Scientist: The residue that stands out at this site is a loop arginine, ringed by acidic side chains from the starting nanobody. The target is a HAD hydrolase-like protein from Campylobacterales, possibly just one domain.

Target sequence: MINIENIKNIIFDFDGVILDSVELKTQSFAELFKEFTKNKVQELVKYHIQNCGISRYHKIQYFFENILCEEISDKEILNYAKLYSQLTKEKI

Starting nanobody: QVQLVESGGGLVQAGGSLRLSCAASGSISSILNMGWYRQAPGKERELVAAIEVDDGDTYYADSVKGRFTISRDNAKNTVYLQMNSLKPEDTAVYYCAALVAGSTDDYWGQGTQVTVSS

Here is the predicted structure of the unmutated complex.
Amino acid sequence: MINIENIKNIIFDFDGVILDSVELKTQSFAELFKEFTKNKVQELVKYHIQNCGISRYHKIQYFFENILCEEISDKEILNYAKLYSQLTKEKI
Amino acid sequence: QVQLVESGGGLVQAGGSLRLSCAASGSISSILNMGWYRQAPGKERELVAAIEVDDGDTYYADSVKGRFTISRDNAKNTVYLQMNSLKPEDTAVYYCAALVAGSTDDYWGQGTQVTVSS
Repeated sequence: MINIENIKNIIFDFDGVILDSVELKTQSFAELFKEFTKNKVQELVKYHIQNCGISRYHKIQYFFENILCEEISDKEILNYAKLYSQLTKEKI
Repeated sequence: QVQLVESGGGLVQAGGSLRLSCAASGSISSILNMGWYRQAPGKERELVAAIEVDDGDTYYADSVKGRFTISRDNAKNTVYLQMNSLKPEDTAVYYCAALVAGSTDDYWGQGTQVTVSS
């Protein structure tokens, strides 16, 4: 079973740059959706960590369609992805 | 600031291909993503494809999936849109856009016309 704590420990053993990128992206997803119910945001964070190679666009779509069970348009997905990219850059 | 110059538009028969280019200049180190949008007469500007600078992640509108490919040449700061199996409904002005760190709005090119005849 992989969880946030195990992933953090493994990453600390390799490269500070790689660790910073994964941790920053996790924080960015949590911040991006901070106004939503915490349990739902935690589901997204778990999905993100378990699916490192999957697109940020897919993760945003998954949050709305599979976790929240709501529709989301291409325009909305792109807007969230843009904000995600800004949040990630801020944390560097 | 960032300047974007599109090229590669033109007239092509249905089923044909075109490759658009968007060269970025200026403060390019701050670009977070780039994308292609299009606007047909009487319609709103719509996303076609986007690419993230940091990891190369891409997104495509459903109407172009499998036919269009966005790619980026880091050395030239140029983004490409390879458009295959073109249809008359792809006729539009195609715009390049860039998201810059700290900016609330995208930077836009002047656009390049793509016309697909039946």

Colleague: That arginine is R56, with sequential numbering along each chain rather than an antibody scheme. The structures and binding outcomes are all computed, not measured.

Scientist: The first step mutates L to K at position 32 in CDR1 and D to T at 55 in CDR2. L32 rests against the target's S85, Q86 and K89, while D55 salt-bridges its K25 and R56. Gain, loss or no change?

Colleague: A large predicted loss, with no reliable docking. Adding positive charge and removing negative charge probably both suit this basic surface poorly.

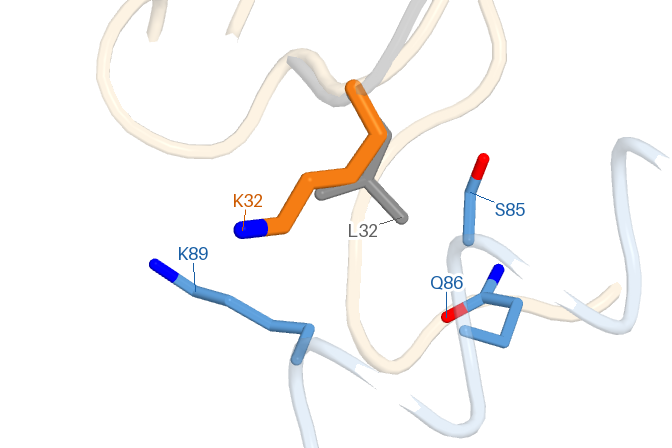
L to K at position 32 near target S85, Q86 and K89, overlaid on the earlier pose, with the old side chain gray, the new orange and target residues blue. Each close-up shows one of several predicted models, with close polar atoms joined by dashes; the text counts only contacts that most of the models share.

Scientist: Take D to T at 55 again, with G to N at 102 and S to T at 103 in CDR3, where both backbones hydrogen-bond to target Q86. Does that strengthen the hold?

Colleague: No, predicted binding gets much weaker, and no convincing complex forms. Replacing glycine may strain the loop, though any of these mutations could be responsible.

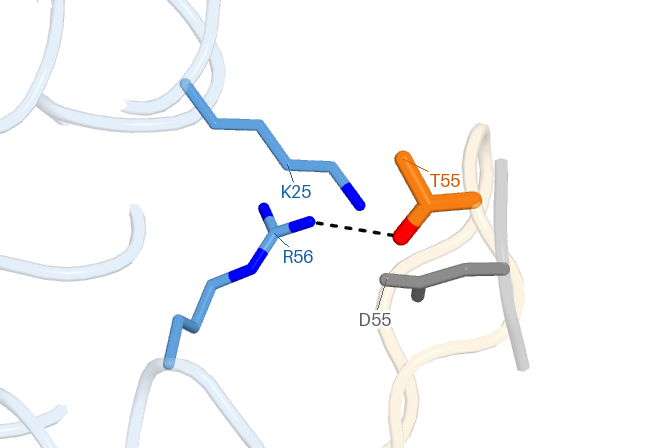
D to T at position 55, with target K25 and R56.

Scientist: How's binding affected by D to S at 57 alone? This CDR2 aspartate lies against target S55 and Y57, hydrogen-bonds to S55 and the R56 backbone, and salt-bridges R56.

Colleague: Very negatively, in the prediction. The binder has no dependable pose. Serine is shorter and uncharged, which suggests the carboxylate anchors CDR2 to the target loop.

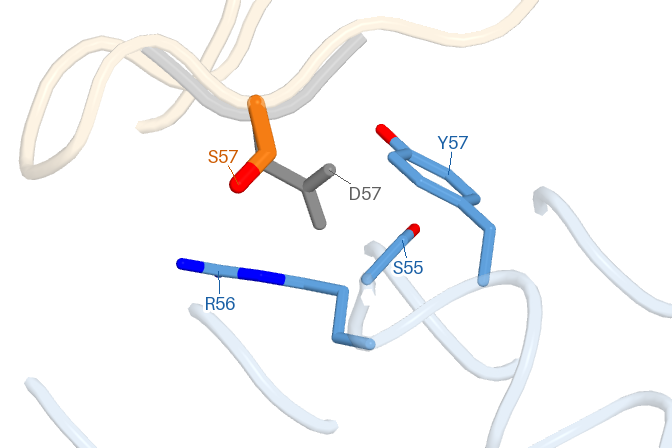
D to S at position 57, overlaid on the earlier pose, with target S55, R56 and Y57.

Scientist: In CDR3, take L to F at 99, G to R at 102 and D to S at 106. L99 leans on target K82, G102 bonds to Q86, and D106 salt-bridges K82. Gain or loss?

Colleague: A heavy predicted loss, with placement uncertain. Extra bulk and a more positive loop may be unwelcome beside that lysine.

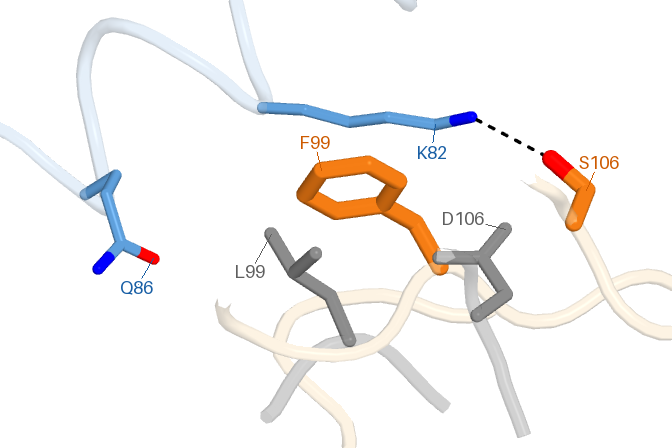
L to F at position 99 and D to S at 106, with target K82 and Q86.

Scientist: Next come E to Y at 52, D to Q at 55 and D to S at 106, all salt-bridging residues. E52, in CDR2, pairs with target R56 and hydrogen-bonds to Y57 and S85. Is the grip stronger?

Colleague: No, it's predicted to be far weaker, without a trustworthy pose. So much negative charge goes at once, and tyrosine may not fit.

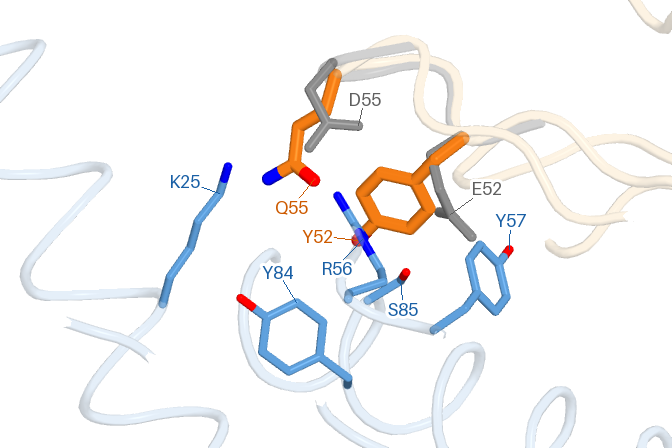
E to Y at position 52 and D to Q at 55, overlaid on the earlier pose, with target K25, R56, Y57 and S85.

Scientist: What about V to G at 100, A to S at 101 and G to D at 102? The backbones at 100 and 102 bond to target Q86, and A101 touches K89. How's binding affected?

Colleague: Very negatively in the model, which finds no settled complex. Shifting the glycine plausibly reshapes the backbone that meets Q86.

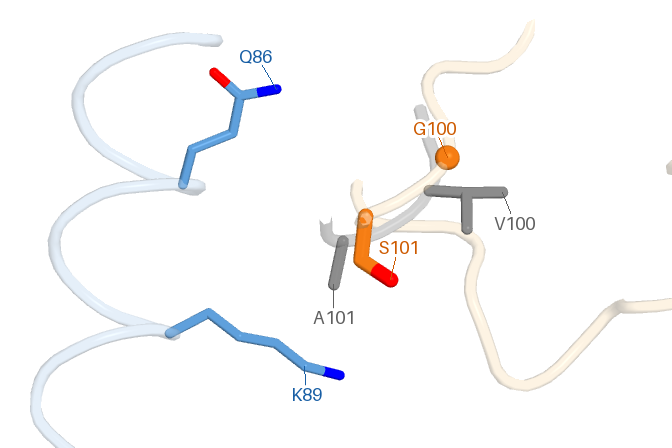
V to G at position 100 and A to S at 101, with target Q86 and K89.

Scientist: Back in CDR2, take D to T at 54 and D to Y at 55. Both salt-bridge target R56, and D55 also reaches K25. Gain, loss or no change?

Colleague: A large computed loss, again without credible docking. Stripping both charges may leave R56 too little to hold. The starting sequence remains the working design.

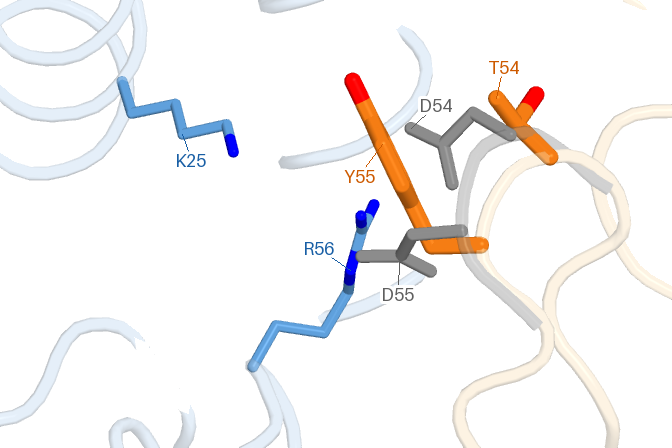
D to T at position 54 and D to Y at 55, with target K25 and R56.

Scientist: Now E to A at 52 and T to D at 58. E52 has its links to target R56, Y57 and S85, while T58 only grazes S55 and Y57. Does this strengthen binding?

Colleague: Yes, predicted binding strengthens, and both mutations enter the working design. A52 simply sits against R56, and D58 stays peripheral. The binder's N33 gains a hydrogen bond to target Y57, while its D57 loses the one to S55. Perhaps alanine relieves crowding while D58 preserves the overall charge, but their effects can't be separated.

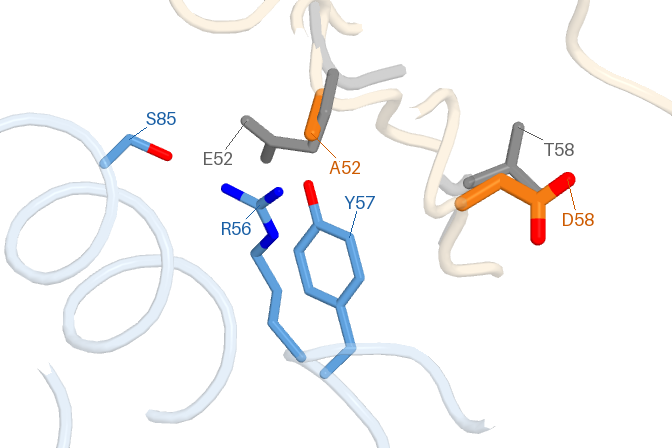
E to A at position 52 and T to D at 58, with target R56, Y57 and S85.

Scientist: How's binding affected by D to L at 55 and S to D at 103? D55 still bridges target K25 and R56, and the S103 backbone bonds to Q86.

Colleague: It isn't, really, in the prediction, so neither is kept. L55 hardly reaches either partner, D103 retains the backbone bond, and binder D57 stops packing against target Y57. The salt bridges at 55 look dispensable here, unless the added acid compensates.

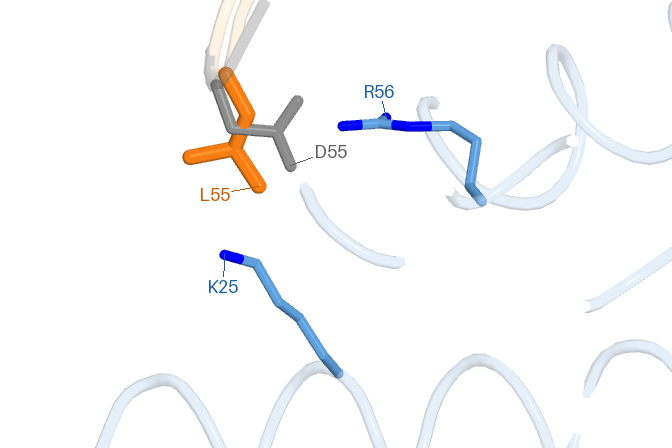
D to L at position 55, with target K25 and R56.

Scientist: Take A to W at 52, which touches target R56, and G to T at 102, by Q86. Gain or loss?

Colleague: A large predicted loss, with no secure pose. As with tyrosine, a ring at 52 may be too big, though losing the glycine could also explain it.

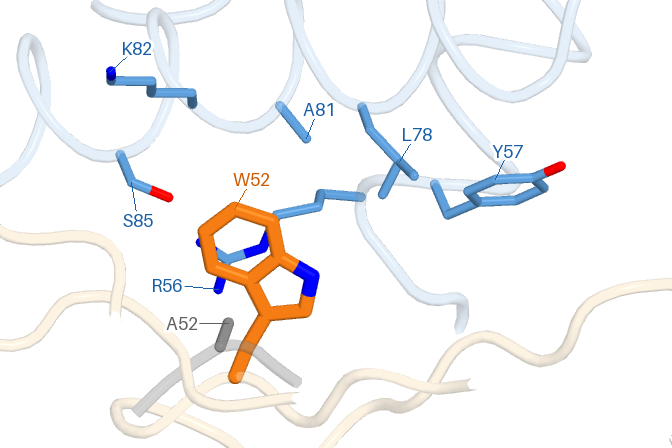
A to W at position 52, with target R56, Y57, A81 and S85.

Scientist: Then N to Q at 33, D to E at 57 and D to P at 106. N33 bonds to target Y57, D57 grips the S55 to Y57 stretch, and D106 bridges K82. Does the hold tighten?

Colleague: Yes, the modelled hold tightens, and all three carry forward. Q33 keeps its bond and also packs against Y57. E57 no longer packs there but, unlike serine, retains the salt bridge and backbone bond to R56. P106 makes no lasting contact.

The binder seems to reseat. Its S29 backbone bonds to K89, L47 meets D74 and A50 meets L78, while L32 leaves K89 and framework Y37 releases L78 and K82. No single mutation can claim the gain.

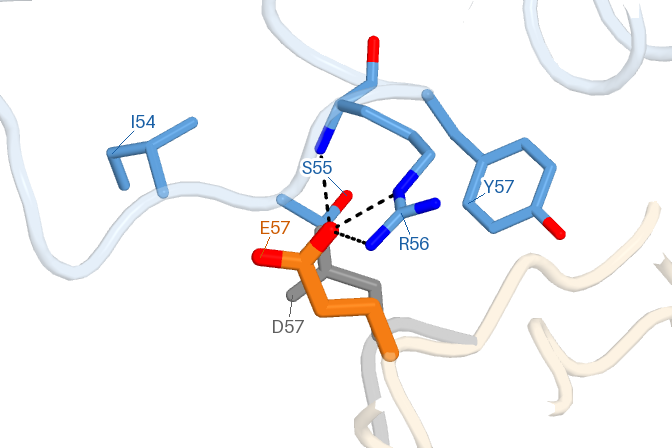
D to E at position 57, with target S55, R56 and Y57.

Scientist: Consider L to F at 32, I to G at 51 and V to Y at 100. L32 now lies against target K82, S85 and Q86, while I51 just brushes Y57 and V100 brushes K82. How's binding affected?

Colleague: Very negatively, with no reliable predicted complex. The rings may crowd the helix, or glycine may loosen the base of CDR2.

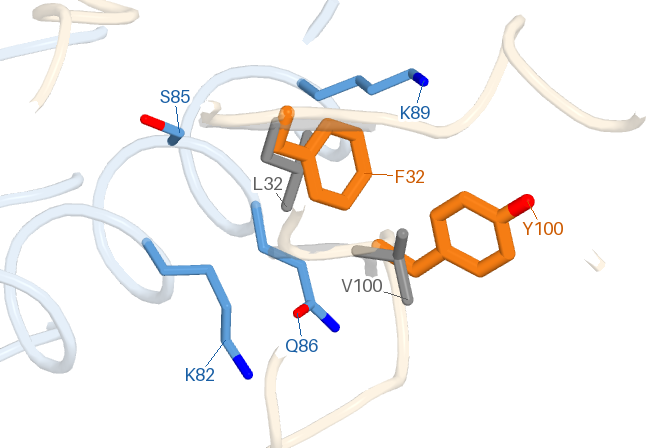
L to F at position 32 and V to Y at 100, overlaid on the earlier pose, with target K82, S85, Q86 and K89.

Scientist: And L to V at 32, on that same patch, with Y to K at 59? Y59, in CDR2, covers target Y57, D74, I77 and L78, hydrogen-bonding to D74. Gain, loss or no change?

Colleague: A large predicted loss. K59 keeps those neighbours and salt-bridges D74, and binder A101 picks up Q86, but V32 reaches only S85. The new charge pair probably can't make up for thinner hydrophobic packing.

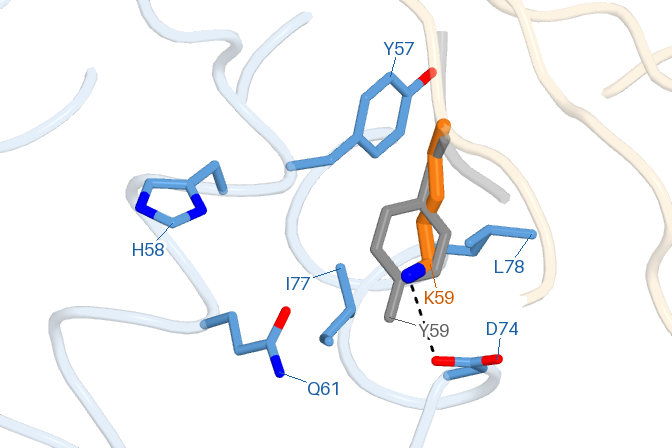
Y to K at position 59, with target Y57, D74, I77 and L78.

Scientist: Does D to S at 55, with T to I at 104, strengthen binding? D55 bridges target K25 and R56, and T104 is on the fringe of K82.

Colleague: No, predicted binding gets weaker. S55 on the binder offers only a hydrogen bond to R56, and I104 stays marginal, although A52 and E57 add packing on the target loop. Lost charge may matter, since no acid is added elsewhere as it was with leucine.

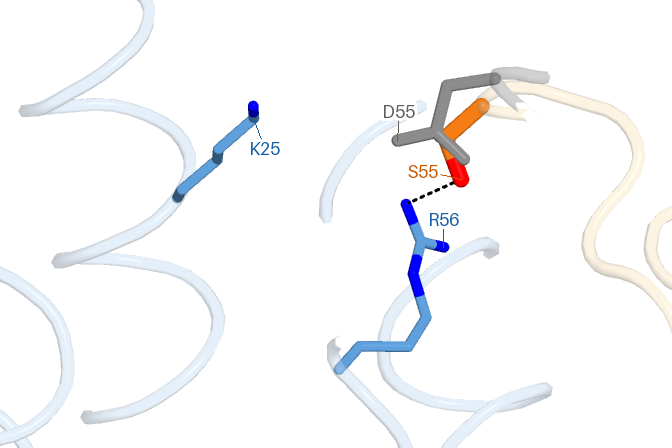
D to S at position 55, with target K25 and R56.

Scientist: How's binding affected by L to D at 99 alone? The leucine rests on target K82.

Colleague: Positively, the prediction says, and it joins the working design. D99 still packs on K82, and binder Q33 gains a hydrogen bond to the L78 backbone. An acid probably suits the lysine's surroundings, although no salt bridge appears.

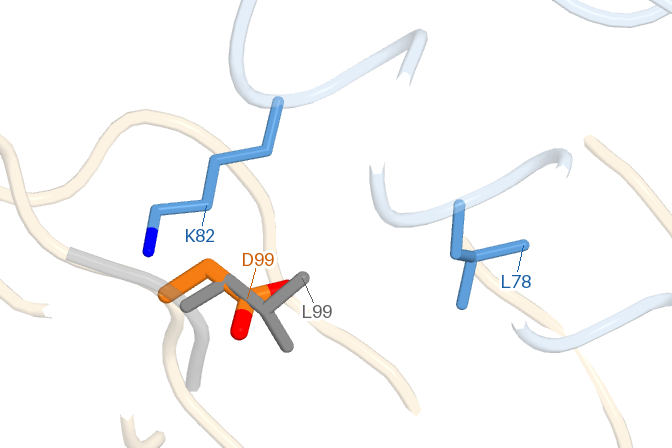
L to D at position 99, with target L78 and K82.

Scientist: Take S to Y at 103, whose backbone now bonds to target K82. Gain, loss or no change?

Colleague: No real predicted change, so serine stays. Y103 keeps that bond, and binder T104 adds its own backbone bond to K82. The side chain seems to matter little here.

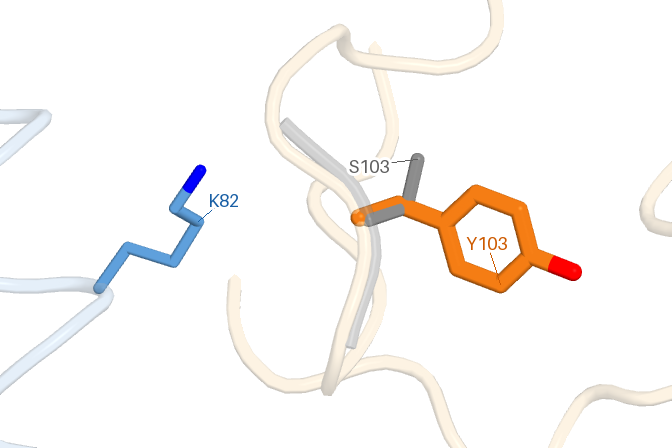
S to Y at position 103, with target K82.

Scientist: Which design comes out best?

Colleague: The one carrying Q33, A52, E57, D58, D99 and P106. Its modelled interface is confident, and its predicted binding far exceeds the start's.

Final sequence: QVQLVESGGGLVQAGGSLRLSCAASGSISSILQMGWYRQAPGKERELVAAIAVDDGEDYYADSVKGRFTISRDNAKNTVYLQMNSLKPEDTAVYYCAADVAGSTDPYWGQGTQVTVSS

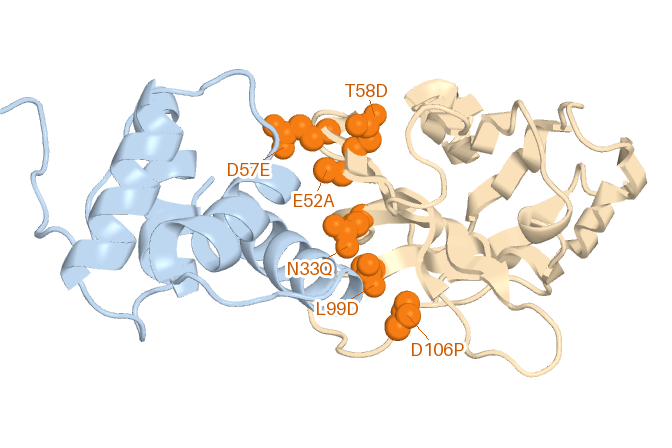
The final complex, target pale blue and binder pale orange, with side chains that differ from the start as orange spheres.

Scientist: So what does this target want?

Colleague: The predictions favor acids around its R56 and K25: a carboxylate at binder position 57 above all, supported by 54 and 55, with a small residue at 52. They favor glutamine at 33 and tyrosine at 59 against the target's Y57 and L78, with L47 and A50 adding packing on L78. Along that helix, they favor aspartate at 99 by K82, leucine at 32 against S85 and Q86, and glycine at 102 for its backbone bond.

They argue against rings at 52, added positive charge, removing acids without compensation, and replacing L32, Y59 or G102. Most of those warnings come from combined mutations, so the blame on any one position is tentative.